# Side-chain substitutions in a nanobody designed against a FabZ family dehydratase

The target was a 3-hydroxyacyl-ACP dehydratase FabZ family protein from *Crossiella equi*, with the sequence: MRGRVRLVSATEKDGGGGTAVATMRVAEDEPVFAGHYPNFPIFPGVCLIDAADQSARAVSAERNQVLRAVEKARFLGAVLPGDDLEITLDWTRQDNTWRYSAAVRSPRGEAAKIQLRYTEEPGQ

The starting binder was a 122-residue nanobody: QVQLQESGGGLVQAGGSLRLSCAASGNISNFKNMGWYRQAPGKEREFVASINSDGFTKYADSVKGRFTISRDNAKNTVYLQMNSLKPEDTAVYYCAVRLYRRGNPSSTRRYWGQGTQVTVSS

A model of the two together, with the target as the first chain:
Amino acid sequence: MRGRVRLVSATEKDGGGGTAVATMRVAEDEPVFAGHYPNFPIFPGVCLIDAADQSARAVSAERNQVLRAVEKARFLGAVLPGDDLEITLDWTRQDNTWRYSAAVRSPRGEAAKIQLRYTEEPGQ
Amino acid sequence: QVQLQESGGGLVQAGGSLRLSCAASGNISNFKNMGWYRQAPGKEREFVASINSDGFTKYADSVKGRFTISRDNAKNTVYLQMNSLKPEDTAVYYCAVRLYRRGNPSSTRRYWGQGTQVTVSS
Repeated sequence: MRGRVRLVSATEKDGGGGTAVATMRVAEDEPVFAGHYPNFPIFPGVCLIDAADQSARAVSAERNQVLRAVEKARFLGAVLPGDDLEITLDWTRQDNTWRYSAAVRSPRGEAAKIQLRYTEEPGQ
Repeated sequence: QVQLQESGGGLVQAGGSLRLSCAASGNISNFKNMGWYRQAPGKEREFVASINSDGFTKYADSVKGRFTISRDNAKNTVYLQMNSLKPEDTAVYYCAVRLYRRGNPSSTRRYWGQGTQVTVSS
């Protein structure tokens, strides 16, 4: 995936949880559309997971978080070339672990629900 | 290599305002994130506010609407404007910056300042 997410807002709650909103434009020239699918281009679910991961990494830029698991991925609607996506994040922290829930919306409504788990690696 | 110097802390009455500054010495042109943390006695250091290299800001819920983070790119300085201060804002405030390592852009390192005391009396 070549598209980049852009953060719109974020709030961090006591205890290290928080909420955020990000956006991403699905470019019509994304290389994946040539193979997924000819004559009916659909943005793959793995690219929506990548967008969720990008969003979580952008909102946690003050930390060195590493993705450990995709705990859930539900794909609820098609995402098409040219779509503007809205990605709503809600995360919680327990010790050195952060869990993010991402709701991805297209112009047609809810497209995906994704849950990601990260841990922070020590920085020098 | 990189040093952070905080200023602007002090004693203030509840409802008052303070402005913290954090000046970075050394080369931070490749920073990823700059921000503020605080630590009250007997508590963990907690996030207060940060600003990404693209200007995106994030706030702790407890300070949102009262505190504003900003940055002067020309001076390599980040500010924290603290309004409507409460006794629970009393803490040592730490500046931090996370830099991409030169020669390894997939790796980062965080640098901390020495801290500045903010005390809010009731």

Residues are numbered sequentially along each chain, without an antibody numbering scheme. All structures and changes in binding described here were computed, and none was measured.

The site comprised a target strand, Leu7 to Glu12, and a helix end at Ala58 and Val59 that led into a loop containing Ala61 and Glu62. The binder's CDR2 and framework lay along the strand, while CDR1 and CDR3 met the loop. The binder's Lys58 linked both regions through salt bridges to target Glu12 and Glu62.

## 1. Positions 52 and 110

Leucine in place of Asn52 (CDR2), with aspartate in place of Arg110 (CDR3), pushed predicted binding sharply downward. The mutant could not be placed reliably on the target. The original residues had hydrogen-bonded to the backbone of target Ala58 and Glu62, respectively. Leucine's side chain cannot form such a bond, and aspartate may have been repelled by Glu62.

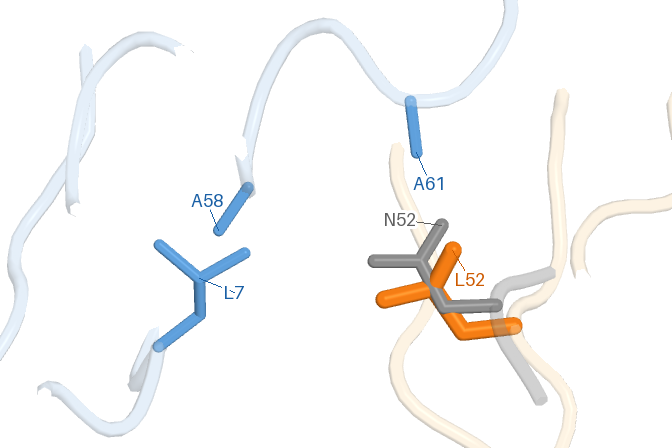
Leucine in place of Asn52, overlaid on the earlier pose near Leu7, Ala58 and Ala61, with the old side chain gray, the new one orange and target residues blue. Each close-up shows one of several predicted models, with close polar atoms joined by dashes; the description keeps to bonds found in a majority of the models.

## 2. Positions 106 and 110

Threonine in place of Ser106 and lysine in place of Arg110, both in CDR3, made for a better predicted binder. Lysine kept the positive charge and the hydrogen bond to the backbone of target Glu62, and position 106 had no consistent contact before or after. The binder's Arg98 newly reached target Asn64, but these small differences did not clearly explain the gain. This mutant became the best design so far.

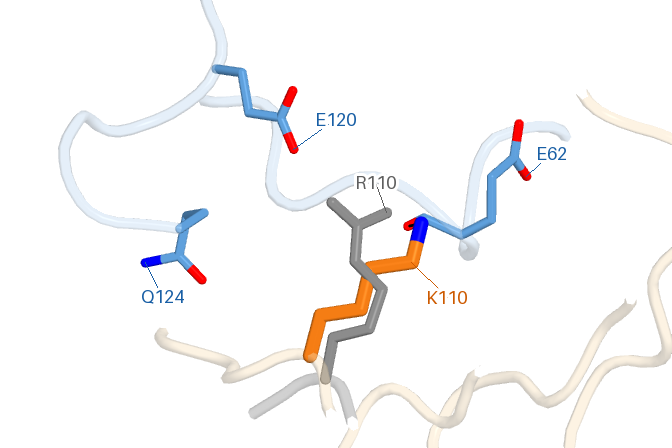
Lysine in place of Arg110, with target Glu62, Glu120 and Gln124.

## 3. Positions 33, 52 and 98

With threonine in place of Asn33 (CDR1), glutamine in place of Asn52 and asparagine in place of Arg98 (CDR3), the complex was predicted to form more readily. Thr33 still lay against target Ala61 and Glu62. The longer Gln52 kept the bond to target Ala58 and also reached Ala61. Asn98 touched only Glu62, giving up arginine's backbone bond and its contacts with target Arg63 and Asn64.

Elsewhere, the binder's Arg101 and Thr108 gained hydrogen bonds to target Gln124 and Asn64, and its Lys58 no longer lay near the like-charged Arg63. Less crowding of positive charge may have helped. All three substitutions were carried forward.

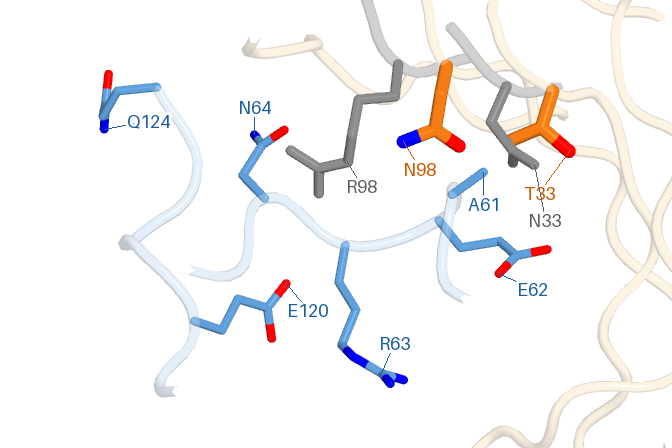
Asparagine in place of Arg98 and threonine in place of Asn33, with target Ala61 to Asn64.

## 4. Positions 59, 98 and 101

For glutamate in place of Tyr59 (CDR2), tyrosine in place of Asn98 and leucine in place of Arg101 (CDR3), binding was expected to fall far below that of the best design so far. No dependable pose emerged. Tyr59 had paired backbone to backbone with target Glu12, so glutamate could have brought like charges together. Tyrosine may have crowded Glu62, and leucine could not reproduce Arg101's side-chain hydrogen bonding near Gln124.

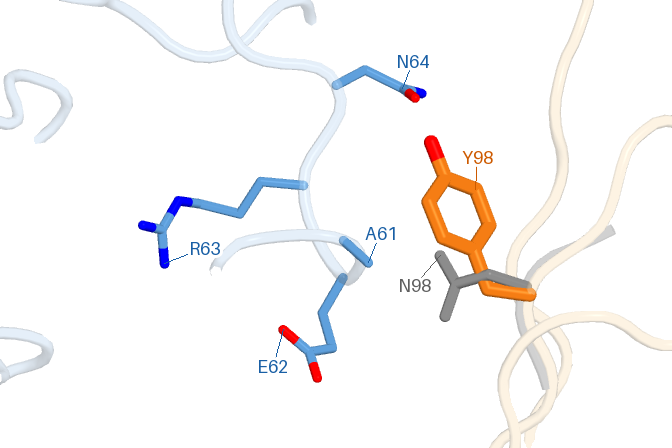
Tyrosine in place of Asn98, overlaid on the earlier pose near target Ala61 to Asn64.

## 5. Positions 56 and 108

Isoleucine in place of Phe56 (CDR2), with glutamate in place of Thr108 (CDR3), produced much looser predicted binding. The binding geometry became uncertain. Phe56 had covered target Leu7 to Ala10, a stretch that branched isoleucine probably fitted less well than a flat ring. Glutamate may also have disturbed Thr108's hydrogen bonds to Asn64.

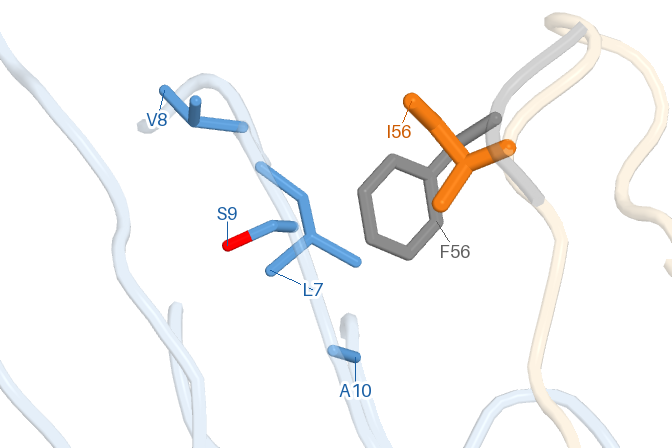
Isoleucine in place of Phe56, with target Leu7 to Ala10.

## 6. Positions 56, 106 and 107

With asparagine in place of Phe56, serine in place of Thr106 and threonine in place of Ser107, modelled binding was far weaker. No pose could be trusted. The two CDR3 residues had only grazed target Asn64, so the likelier cause was the small polar amide replacing a ring on the largely nonpolar strand surface.

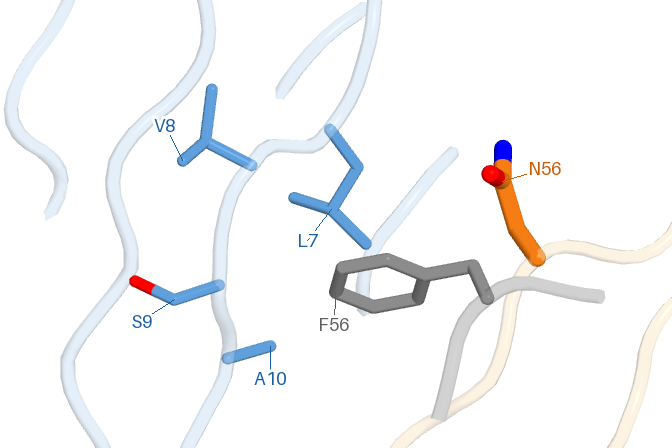
Asparagine in place of Phe56, with target Leu7 to Ala10.

## 7. Positions 33, 54 and 98

Valine in place of Thr33, serine in place of Asp54 (CDR2) and leucine in place of Asn98 drove predicted binding steeply down. The complex had no well-defined arrangement. Thr33 had touched target Ala61 and Glu62, whereas Asp54 had no regular partner. Leucine, like tyrosine earlier, may have been a poor replacement for a small polar residue beside the charged Glu62.

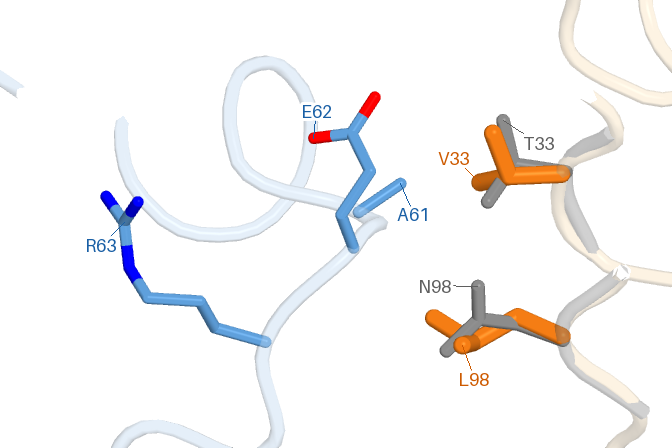
Valine in place of Thr33 and leucine in place of Asn98, overlaid on the earlier pose near target Ala61, Glu62 and Arg63.

## 8. Positions 33 and 54

Valine in place of Thr33, with asparagine in place of Asp54, made for a better binder in the prediction. Valine, similar to threonine in shape, kept the contacts with target Ala61 and Glu62 and perhaps suited alanine's methyl group better. Asn54 made no lasting contact, although removing a negative charge may have helped at this acidic site. Both substitutions entered the best design so far, suggesting that valine alone had not caused the preceding loss.

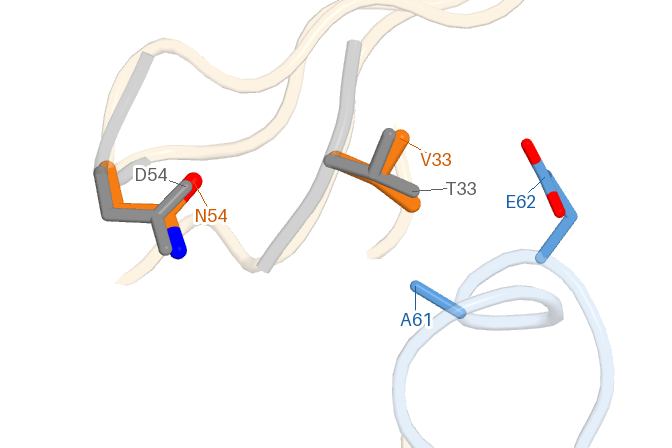
Valine in place of Thr33 and asparagine in place of Asp54, with target Ala61 and Glu62.

## 9. Positions 56, 59 and 101

With leucine in place of Phe56, methionine in place of Tyr59 and glycine in place of Arg101, the complex was expected to form far less readily. Its pose was unresolved. The substitutions removed the ring over target Leu7, Ser9 and Ala10, altered the residue paired with Glu12, and deleted the side chain touching Gln124. Hydrophobicity alone seemed insufficient at position 56, although the effects could not be separated.

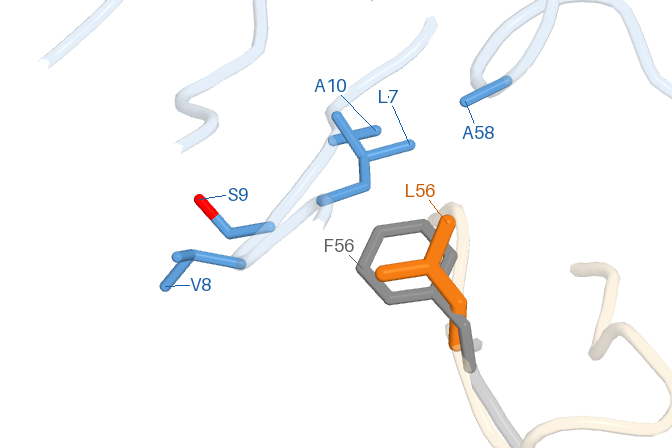
Leucine in place of Phe56, with target Leu7 to Ala10 and Ala58.

## 10. Positions 50 and 56

For asparagine in place of Ser50 (CDR2) and tyrosine in place of Phe56, expected binding decreased greatly. No credible placement was found. Ser50 had hydrogen-bonded to target Glu62, and the larger amide may not have fitted there. Tyrosine retained the ring but added a hydroxyl that the strand surface may not have accommodated.

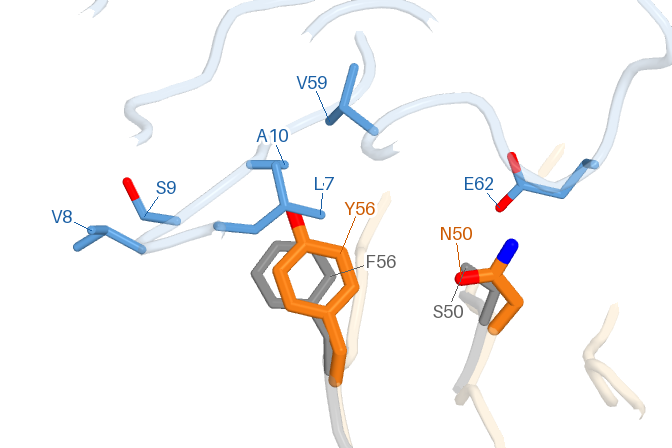
Tyrosine in place of Phe56 and asparagine in place of Ser50, overlaid on the earlier pose near target Leu7 to Ala10, Val59 and Glu62.

## 11. Positions 33 and 59

Histidine in place of Val33, with arginine in place of Tyr59, produced markedly looser modelled binding. His33 still touched target Ala61 and Glu62, and Arg59 still paired with the backbone of Glu12. However, the binder's Phe47 and Ser50 lost contact with Glu62, and its Lys64 lost a hydrogen bond to target Thr11. The new side chains apparently unsettled their neighbours.

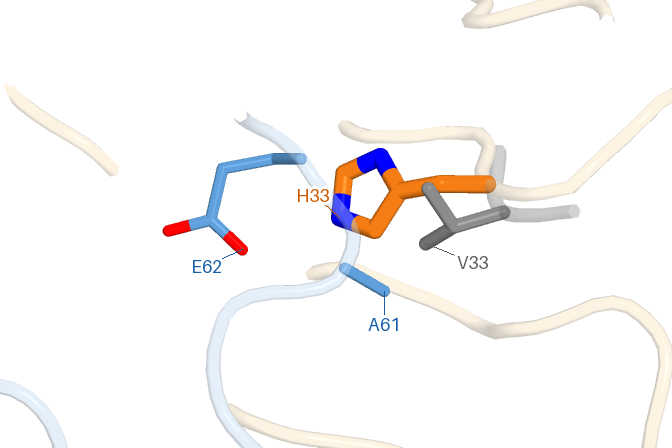
Histidine in place of Val33, with target Ala61 and Glu62.

## 12. Positions 59 and 108

With histidine in place of Tyr59 and glutamine in place of Thr108, predicted binding was much weaker than for the best design so far. His59 lost the backbone pairing with target Glu12, suggesting that this bond depended on how the side chain seated CDR2. Gln108 still touched Asn64 but traded its hydrogen bonds there for one to the backbone of Arg63. The binder's Arg101 also left Gln124.

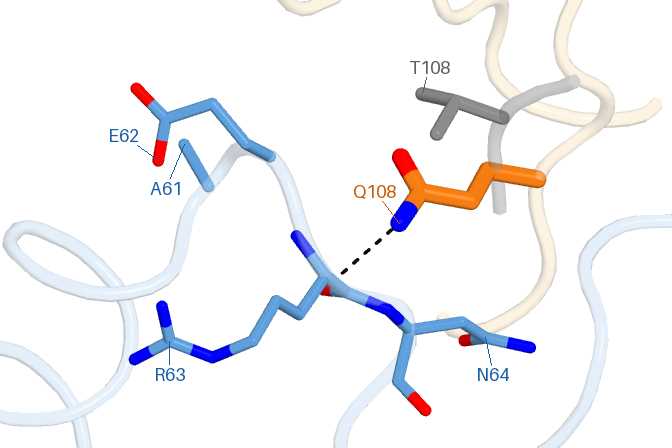
Glutamine in place of Thr108, with target Ala61 to Asn64.

## 13. Positions 33 and 50

Tryptophan in place of Val33 and arginine in place of Ser50 pushed computed binding far downward. The mutant had no convincing pose. Both small residues had met target Glu62, and crowding by their large replacements probably outweighed any attraction between arginine and glutamate.

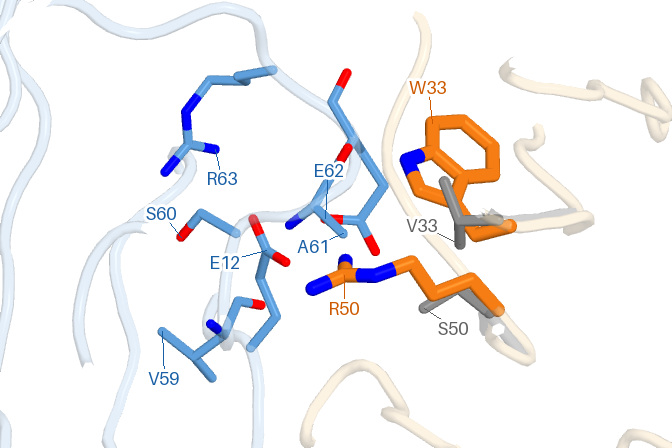
Tryptophan in place of Val33 and arginine in place of Ser50, overlaid on the earlier pose near target Glu12 and Val59 to Arg63.

## 14. Positions 52, 58 and 107

Tyrosine in place of both Gln52 and Lys58, with asparagine in place of Ser107, made for a far worse predicted binder. The nanobody moved to another surface, where Tyr52 met target Phe33, Pro41, Leu80 and Pro81, Tyr58 met Glu28, Phe33 and Pro81, and Asn107 touched Ile42. These contacts apparently could not replace Lys58's salt bridges or the bonds from binder positions 52 and 58 to the helix end.

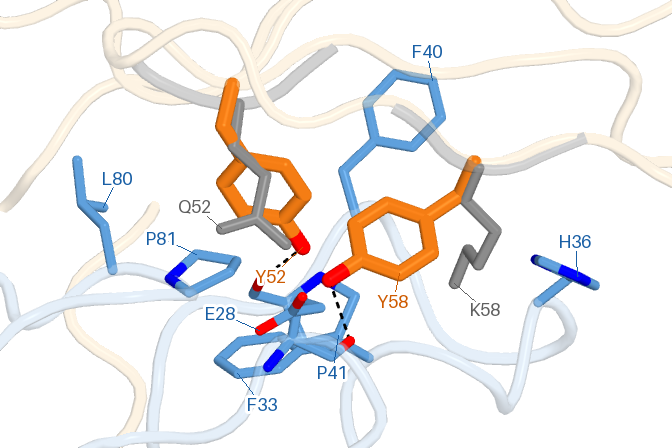
Tyrosine in place of Lys58 and Gln52, with the old binder overlaid on the new pose near target Glu28, Phe33, Pro41, Leu80 and Pro81.

## 15. Positions 50 and 110

With threonine in place of Ser50 and arginine in place of Lys110, the complex was predicted to form much less readily. Its geometry was unreliable. Lys110 had by then only brushed target Glu62 and Gln124, and arginine had been accommodated in the starting design. Suspicion therefore fell on threonine, whose extra methyl group may have obstructed the hydrogen bond to Glu62.

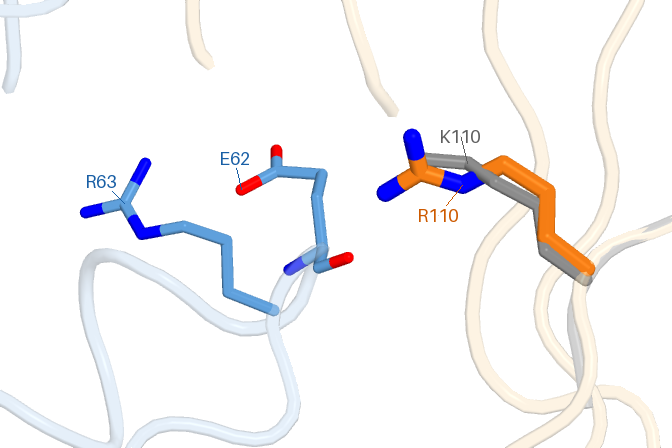
Arginine in place of Lys110, overlaid on the earlier pose near target Glu62 and Arg63.

## 16. Positions 56 and 58

For tyrosine in place of Phe56 and arginine in place of Lys58, binding was expected to drop steeply. No pose was well supported. Arginine preserved the charge, but its broader tip may have fitted poorly where lysine had engaged target Glu12, Val59 and Glu62. Tyrosine's hydroxyl near the strand was again a possible cause.

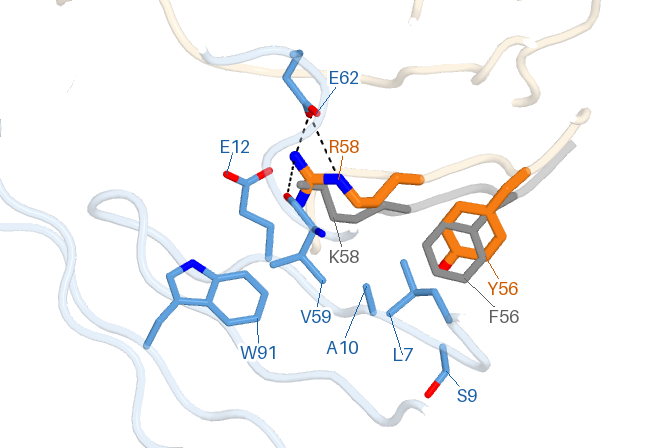
Arginine in place of Lys58 and tyrosine in place of Phe56, with target Leu7, Ser9, Ala10, Glu12, Val59 and Glu62.

## 17. Positions 52, 59 and 110

Tryptophan in place of Gln52, leucine in place of Tyr59 and threonine in place of Lys110 produced far looser predicted binding. The binder's placement was again doubtful. Tryptophan probably could not reproduce glutamine's bond to target Ala58, leucine may have disturbed the pairing with Glu12, and threonine removed a positive charge near Glu62.

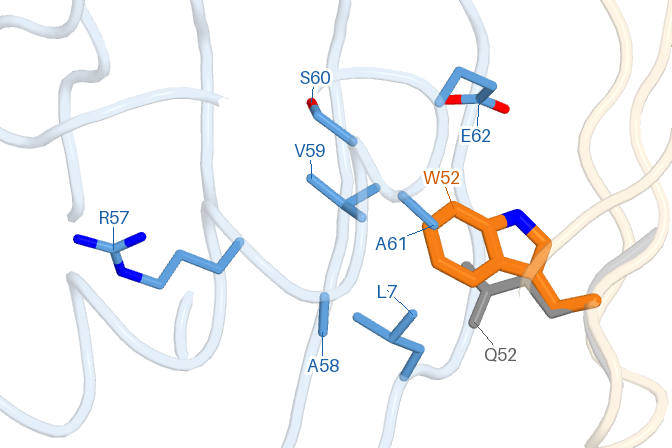
Tryptophan in place of Gln52, overlaid on the earlier pose near target Leu7 and Arg57 to Glu62.

## The best design and the preferences of the site

Mutant 8 was the best overall, with the sequence: QVQLQESGGGLVQAGGSLRLSCAASGNISNFKVMGWYRQAPGKEREFVASIQSNGFTKYADSVKGRFTISRDNAKNTVYLQMNSLKPEDTAVYYCAVNLYRRGNPTSTRKYWGQGTQVTVSS

It carried Val33, Gln52, Asn54, Asn98, Thr106 and Lys110, and was predicted to bind far better than the starting design. Its interface was modelled with confidence and included a hydrogen bond from Asn98 to the backbone of target Glu62 and a salt bridge from framework Glu44 to target Arg93.

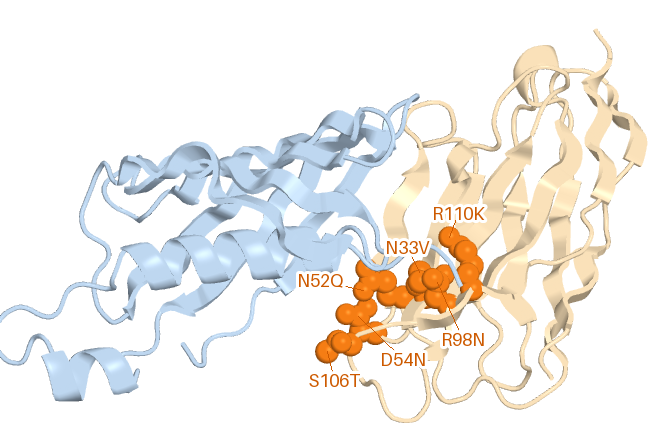
The final complex, with the target pale blue, the binder pale orange and side chains that differ from the start shown as orange spheres.

Because substitutions were always combined, preferences at single positions remained inferences. Along the target strand, the predictions favored the binder's Phe56 over Leu7, Ser9 and Ala10, Tyr59 paired with Glu12, and Lys58 between Glu12 and Glu62, supported by framework Phe47, Asp61 and Lys64. At the helix end and loop, they favored compact valine at binder position 33, serine at 50, a hydrogen-bonding glutamine at 52, a small amide at 98 and threonine at 108. At the margin, they favored neutral asparagine at 54 and positive residues at 101 and 110.

The predictions argued against bulky replacements around target Ala61 and Glu62, hydrophobic residues at binder positions 52 and 98, and added negative charge. Every mutant that altered Ser50, Phe56, Lys58 or Tyr59, even conservatively, was predicted to bind far worse.